# Side-chain replacements in a minibinder against a dehydratase

The surface of interest on this dehydratase from Pseudomonadota is mostly helical, bordered by strands and loops, and mixes nonpolar with charged side chains. The binder has 70 residues.

Target sequence: MAEAIQIIRTLTQEDFDRFAAISGDDNPIHVDPAFASRARFGTTVAHGMFLYSILEGLAEQIMGDAGIAQTALMFPAPARLGDEIAFAGREENPDLLELTARRTSDGETVCKLTLVLDKRS

Starting binder: SEKVDKIIKKLEKILEKYEDDREILFEEANDFIQRRVAKLVRKGLDDDAKELIKRARELAKKYNLTLNLF

Modelled complex:
Amino acid sequence: MAEAIQIIRTLTQEDFDRFAAISGDDNPIHVDPAFASRARFGTTVAHGMFLYSILEGLAEQIMGDAGIAQTALMFPAPARLGDEIAFAGREENPDLLELTARRTSDGETVCKLTLVLDKRS
Amino acid sequence: SEKVDKIIKKLEKILEKYEDDREILFEEANDFIQRRVAKLVRKGLDDDAKELIKRARELAKKYNLTLNLF
Repeated sequence: MAEAIQIIRTLTQEDFDRFAAISGDDNPIHVDPAFASRARFGTTVAHGMFLYSILEGLAEQIMGDAGIAQTALMFPAPARLGDEIAFAGREENPDLLELTARRTSDGETVCKLTLVLDKRS
Repeated sequence: SEKVDKIIKKLEKILEKYEDDREILFEEANDFIQRRVAKLVRKGLDDDAKELIKRARELAKKYNLTLNLF
């Protein structure tokens, strides 16, 4: 039996600016709309770590204080300003938790977090 | 902050424990801090997250480690 949890958020420039201030990563692709409009993705984009922080929160809800043996984190596509993102997690089996952030408009995965859990802590 | 102090103490123990194995040292320290930063950001504890990032990097430099948190 797999348990699924989902949160849906629309990404804002305030989200990106806040995270830049926290992290010190103020690369103009995240915080300068004029620069980003001329760059590869055409808009500002989220920091990978910002997306990860939301998935980490879902992971905590599912696994509690269980130990983590392995972590795999991927950013297959950029998450752009204004994207509506579905953050979801489920236990694939007792030892494996998989979490994703997907753009709802086209189903594109913008962040994937896979956790291999310690069975006996 | 007291919360960050506790996290930094745990990081220091990790750094001391694995000081002689560079691959394990990086993996354990980086994963530990990355997860703690993510939790603080999620909880809206921005000042704590900023403090943690700064102090963790300063401590890691003493062990010749560059953390990859982002």

All structures and outcomes here are computed, with predictions taking the place of binding experiments. Each step applies one or more replacements to the incumbent, the best design so far, and is compared with it. The starting binder has no reliably predicted position on the target.

## Step 1: R57Q

R57Q, in binder helix 3, leaves the prediction essentially unchanged. The neutral glutamine finds no consistent partner on the target, and the starting design remains the incumbent.

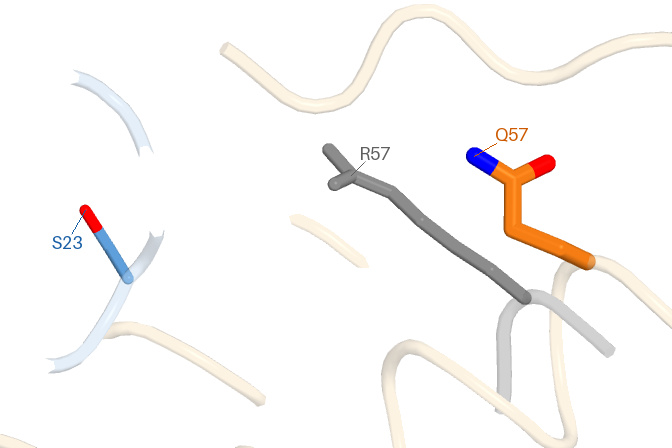
R57Q near target S23, with the old side chain in gray, the new one in orange and target residues in blue. Only one of the repeated predictions is pictured each time, with dashes for its possible hydrogen bonds; the discussion ignores those that don't recur across predictions.

## Step 2: D46S+K50M+L69E

D46S+K50M+L69E comes out behind in the prediction and is dropped. It removes two charges from helix 3 and adds one to a loop. Neither design docks convincingly, so contacts offer no explanation.

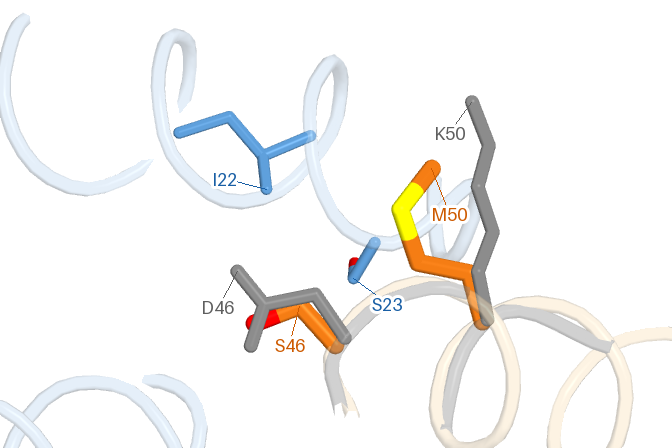
D46S and K50M near target I22 and S23, with the old binder superimposed on the new pose.

## Step 3: E27K+E28K+R35W

With E27K+E28K+R35W, all in helix 2, predicted affinity increases sharply, and this design becomes the incumbent. A defined complex now appears. Binder W35 lies against target Y52, E56, A59, M63, I68 and L115, a largely nonpolar patch well suited to a broad indole ring. Binder K27 hydrogen-bonds to the backbone of target T71, while K28 only grazes target A69. Burial of the tryptophan plausibly anchors the helix, but its share cannot be separated from that of the two charge reversals.

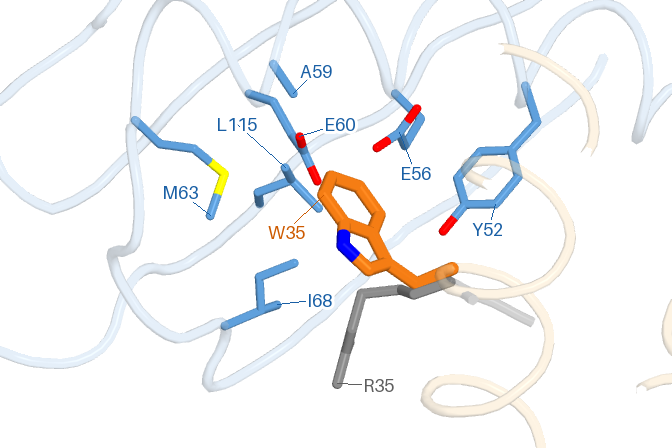
R35W among target Y52, E56, A59, M63, I68 and L115.

## Step 4: Q34E+K39F+R42S

Q34E+K39F+R42S, also in helix 2, strongly underperforms in silico and is discarded. In the incumbent, binder Q34 touches target M49, K39 forms a salt bridge with target E60, and R42 pairs with target E56 and E60. The variant loses its defined placement. Removing two positive charges and adding a negative one near this acidic patch may contribute, though no single replacement can be blamed.

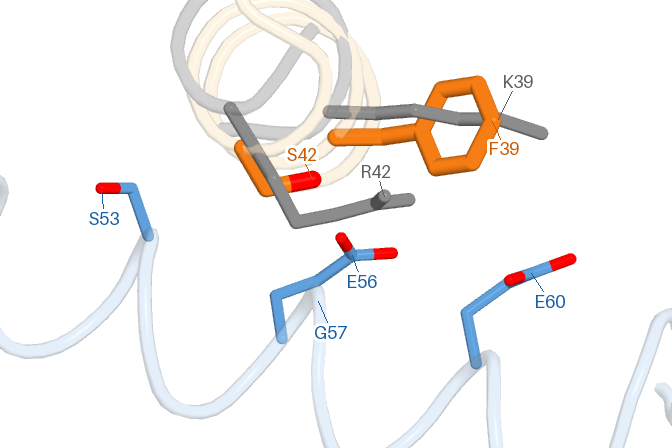
R42S and K39F beside target S53, E56, G57 and E60.

## Step 5: V41H

V41H is computed to be highly unfavorable and is not kept. The valine, in helix 2, nestles against target F19 and I22 and makes a backbone hydrogen bond to target R18. With histidine, the docking becomes uncertain. A larger, more polar ring probably fits this hydrophobic spot poorly.

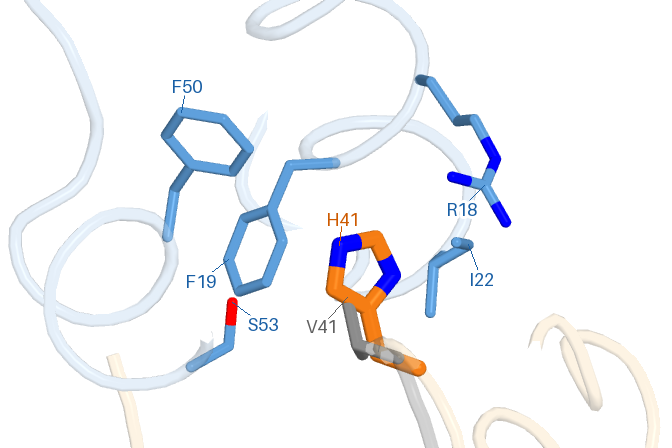
V41H near target R18, F19, I22 and S53.

## Step 6: A38Y

A38Y falls far behind in the prediction, so the incumbent stands. The alanine methyl group on helix 2 sits against target Y52, S53 and E56, whereas the tyrosine variant has no dependable binding mode. The helix likely lies too close to the target here to admit an aromatic ring.

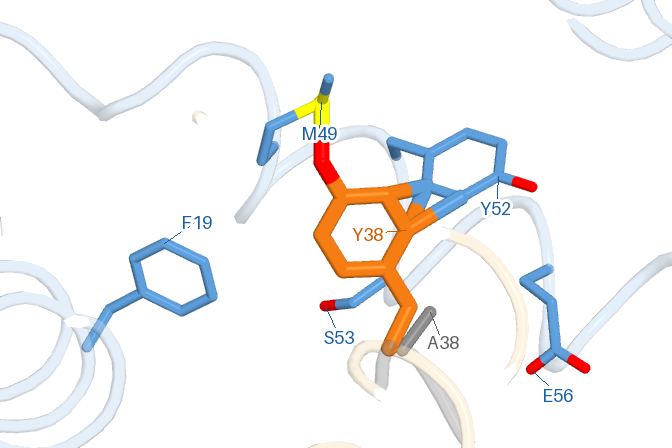
A38Y facing target M49, Y52, S53 and E56.

## Step 7: D46E

Predicted affinity decreases with D46E in helix 3, and aspartate is retained. Both acids form a salt bridge with target R18 and touch target I22, so the local contacts do not explain the difference. Elsewhere, binder F70 loses contact with target F19 and S23, hinting that the extra methylene shifts the binder.

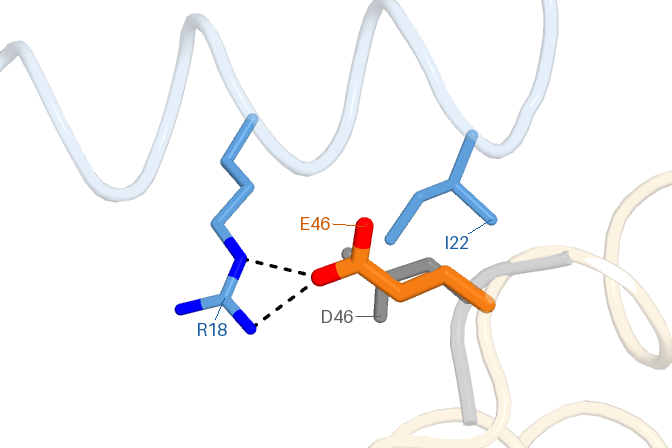
D46E beside target R18 and I22.

## Step 8: K28R+R42M+D46E

K28R+R42M+D46E is far inferior by the score and is set aside. No trustworthy complex is predicted. K28R conserves a charge at the interface edge, while R42M removes the group that paired with target E56 and E60. D46E was already unfavorable alone, and the parts played by the other two are unresolved.

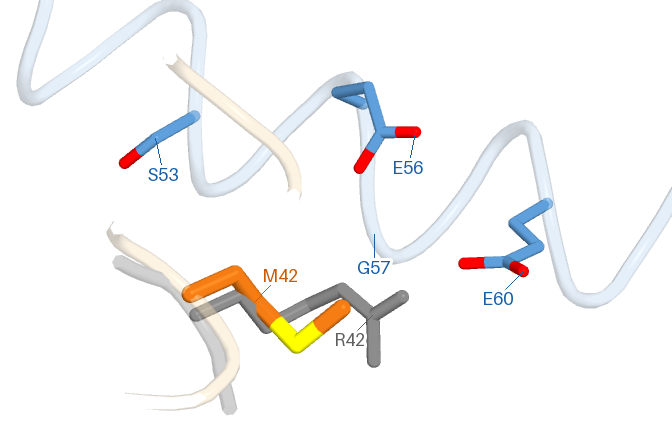
R42M near target S53, E56, G57 and E60.

## Step 9: G44Q

G44Q outperforms the incumbent in silico and takes its place. The position lies in the loop between helices 2 and 3, and both residues merely brush target R18. Binder K39 gains a salt bridge with target E56 and keeps the one with E60, though it no longer rests against that side chain. The benefit may be indirect, perhaps arising from a less flexible loop.

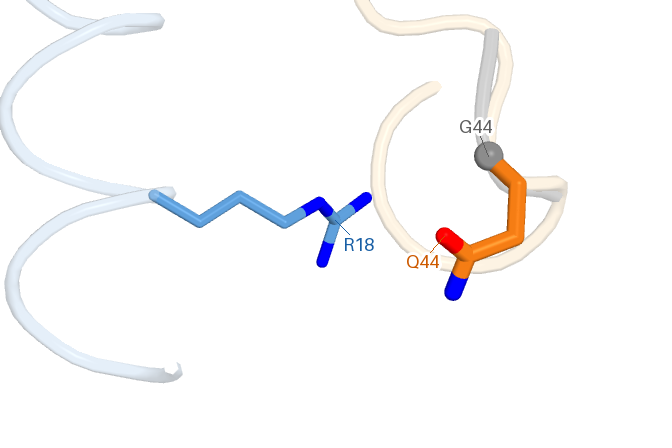
G44Q near target R18.

## Step 10: R42K+I53L+F70L

R42K+I53L+F70L is computed to be very unfavorable and is rejected. In the incumbent, binder R42 pairs with the target glutamates, I53 in helix 3 touches target I22, and the terminal loop residue F70 meets target F19, S23 and M49. Each replacement preserves charge or hydrophobicity, yet the binder loses its settled position, suggesting that shape matters at one or more of these sites.

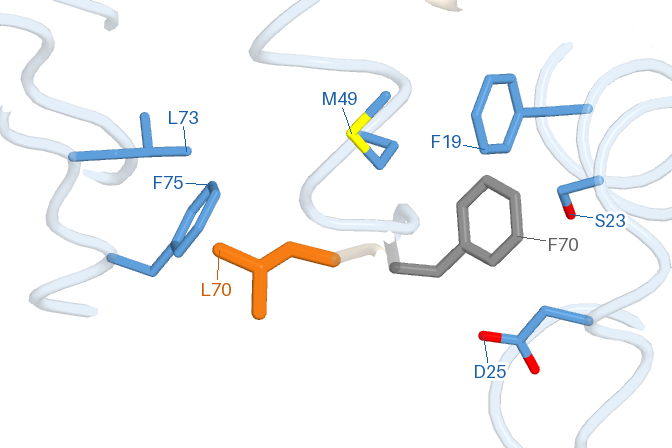
F70L near target F19, S23 and M49.

## Step 11: K39L

K39L lowers predicted affinity substantially, and lysine stays. Leucine still touches target E56 but cannot form the lysine's salt bridges with E56 and E60. Binder W35 also loses contact with target Y52. The acidic patch appears to favor a positive charge at this position on helix 2.

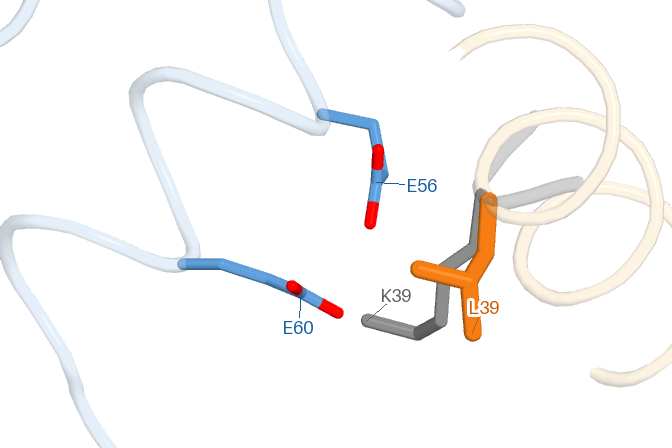
K39L opposite target E56 and E60.

## Step 12: R42K

On its own, R42K comes out far behind in the prediction and is not adopted. Lysine keeps the contact with target G57 but forms neither of the arginine's salt bridges. Binder K39 gives up its pairing with target E56, while binder V37 gains contact with target M49 and K39 settles against E60. Positive charge at position 42 is evidently not enough, and an unpaired lysine may be costly beside binder K39.

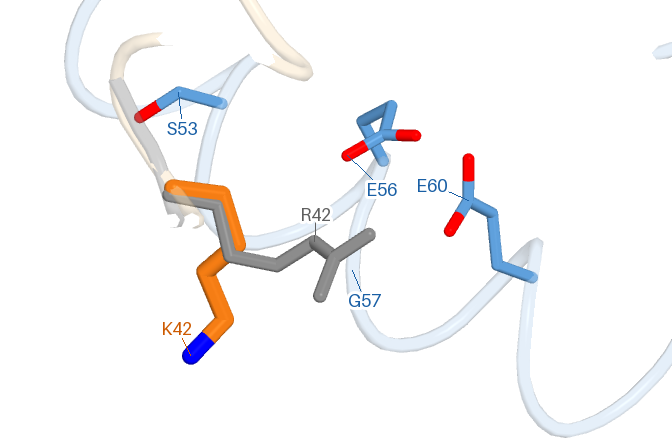
R42K near target S53, E56, G57 and E60.

## Step 13: A38M

A38M underperforms by a wide margin in silico, leaving the incumbent in place. Methionine keeps the contacts with target Y52 and S53, leaves E56, and reaches F19 and M49. However, binder K27 loses its hydrogen bond to target T71, Q34 parts from target Y52, and K39 shifts its packing from target E56 to E60. As with tyrosine, the added bulk probably unseats helix 2.

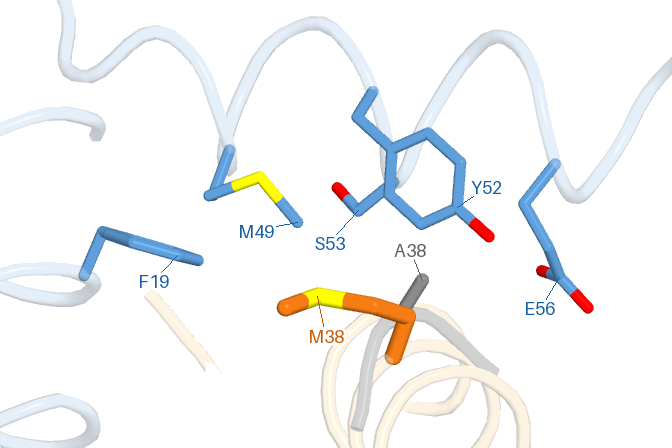
A38M among target F19, M49, Y52, S53 and E56.

## Step 14: K27E+A38R+R57M

K27E+A38R+R57M is much inferior by the score and is abandoned. The variant cannot be placed reliably. It reverses the charge of the residue that bonded to the target T71 backbone, enlarges position 38, and replaces an arginine that skimmed target S23. Crowding at position 38 would match the earlier steps, but is not isolated here.

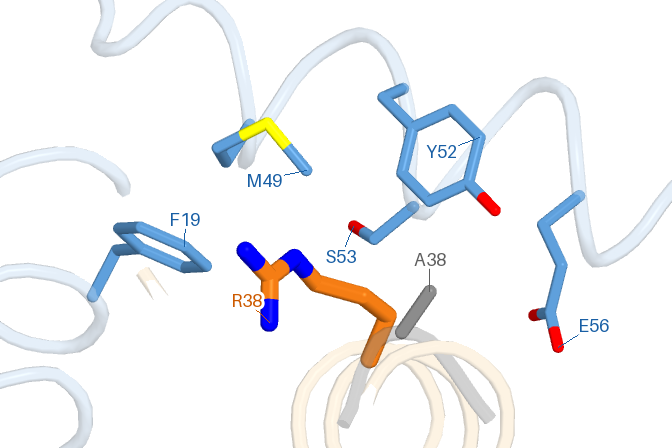
A38R facing target M49, Y52, S53 and E56.

## Step 15: K50M+R57K+F70Y

Predicted affinity decreases with K50M+R57K+F70Y, which is not carried forward. Binder M50 rests on target I22, which the lysine only approached, while K57 loses the faint contact with target S23. Binder Y70 keeps target M49 but trades F19 and S23 for L73 and F75. Elsewhere, binder V37 gains target M49, and K39 leans toward target E60 and loses its E56 salt bridge. These mixed changes point to no single cause.

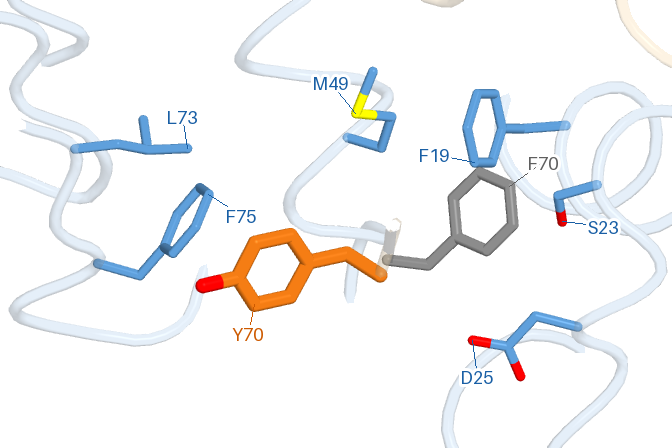
F70Y near target F19, S23, M49, L73 and F75.

## Step 16: Q34P

Q34P is computed to be strongly unfavorable, so glutamine is kept. The glutamine lies against target M49 and Y52, whereas the proline variant has no well-defined docking. Proline lacks a backbone amide hydrogen and probably distorts helix 2 right beside binder W35.

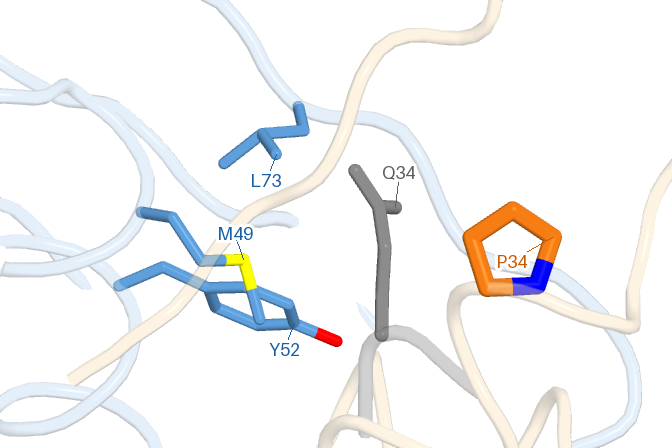
Q34P near target M49, Y52 and L73, with the variant superimposed on the earlier design's pose.

## Step 17: K28P+A38S+A49P

K28P+A38S+A49P ends far behind in the prediction and is discarded. Binder K28 and A49 had only marginal contacts, with target A69 and I22 respectively, yet the predicted complex becomes unreliable. Prolines in helices 2 and 3 may disrupt the fold, so this step says little about serine at position 38.

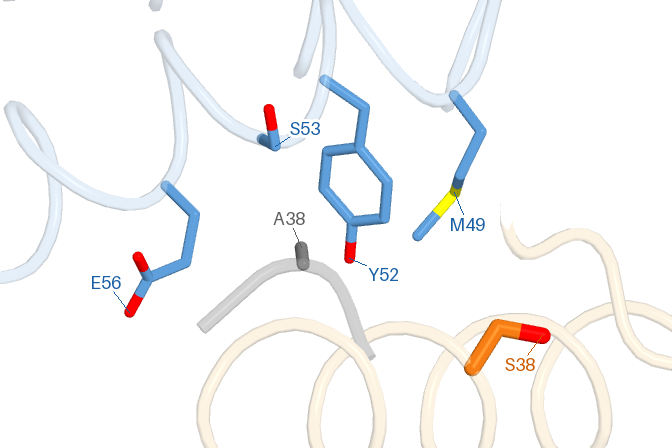
A38S near target M49, Y52, S53 and E56, with the variant superimposed on the earlier design's pose.

## Step 18: K6E+R42E+L65V

K6E+R42E+L65V is superior by the score and becomes the incumbent. Binder positions 6 (helix 1) and 65 (a loop) make no consistent target contact before or after. Binder E42 gives up the arginine's salt bridges and lies against target S53 and G57, close to the like charge of E56.

Binder R57 now hydrogen-bonds to the target S23 backbone, and F70 exchanges its contacts with target F19 and S23 for a main-chain hydrogen bond with target M49. Binder K39 loses its salt bridge with target E56 but rests against E60. A reseating of the binder may outweigh the lost ion pairs, though this step cannot assign the gain to one replacement.

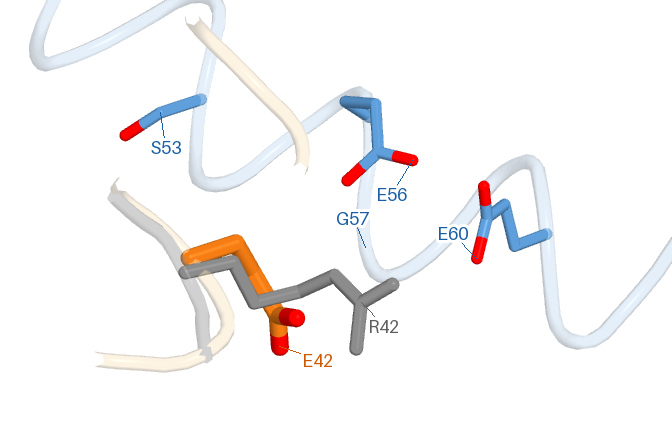
R42E beside target S53, E56, G57 and E60.

## Step 19: E42R

E42R underperforms in silico, and glutamate is retained. Arginine restores the salt bridges with target E56 and E60 and still touches G57, but it loses S53, and binder K39 no longer rests against target E60. This isolated reversal shows that glutamate is preferred in this background, despite the apparent repulsion. The contacts do not fully explain why; arginine and lysine at position 42 may both compete with binder K39 for the acidic patch.

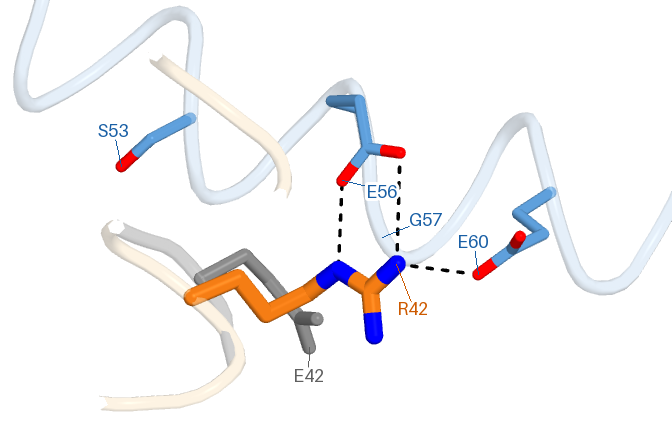
E42R beside target S53, E56, G57 and E60.

## The resulting design

The best design is that of step 18, carrying K6E+E27K+E28K+R35W+R42E+G44Q+L65V. It comes out far ahead of the start in the prediction, with a confidently modelled interface.

Final binder: SEKVDEIIKKLEKILEKYEDDREILFKKANDFIQWRVAKLVEKQLDDDAKELIKRARELAKKYNVTLNLF

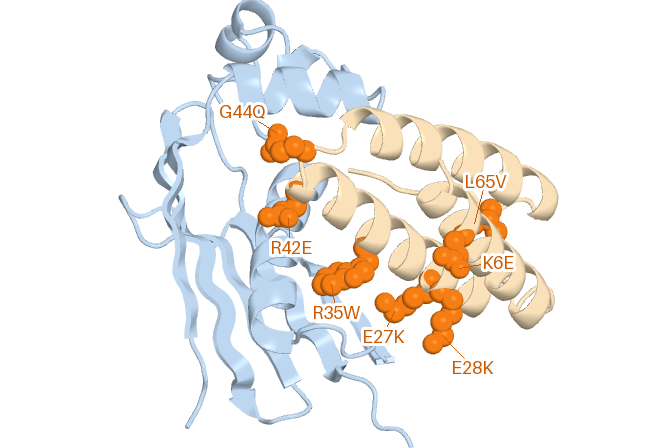
The whole final complex, with the target in pale blue, the binder in pale orange and side chains that differ from the start as orange spheres.

## What the predictions favor on this target

The predictions favor an intact helix 2 lying close against the target. Binder W35 covers the largely nonpolar patch around target Y52, M63, I68 and L115, although it was never tested alone. Position 38 favors small alanine against target Y52 and S53, position 41 a compact hydrophobic residue against target F19 and I22, and position 39 a lysine paired with target E60. At position 42, glutamate is preferred to arginine in the final background, and arginine to lysine in an earlier one.

Around this core, binder D46 pairs with target R18, where aspartate is preferred to glutamate, and Q34 and I53 add packing. Binder K27, R57 and F70 hydrogen-bond to the target backbone at T71, S23 and M49 respectively. Glutamine is favored over glycine at loop position 44.

The predictions disfavor bulk at position 38, histidine at 41, loss of charge at 39 and proline in the contacting helices. Conservative replacements can be costly here, and extra salt bridges do not guarantee higher predicted affinity.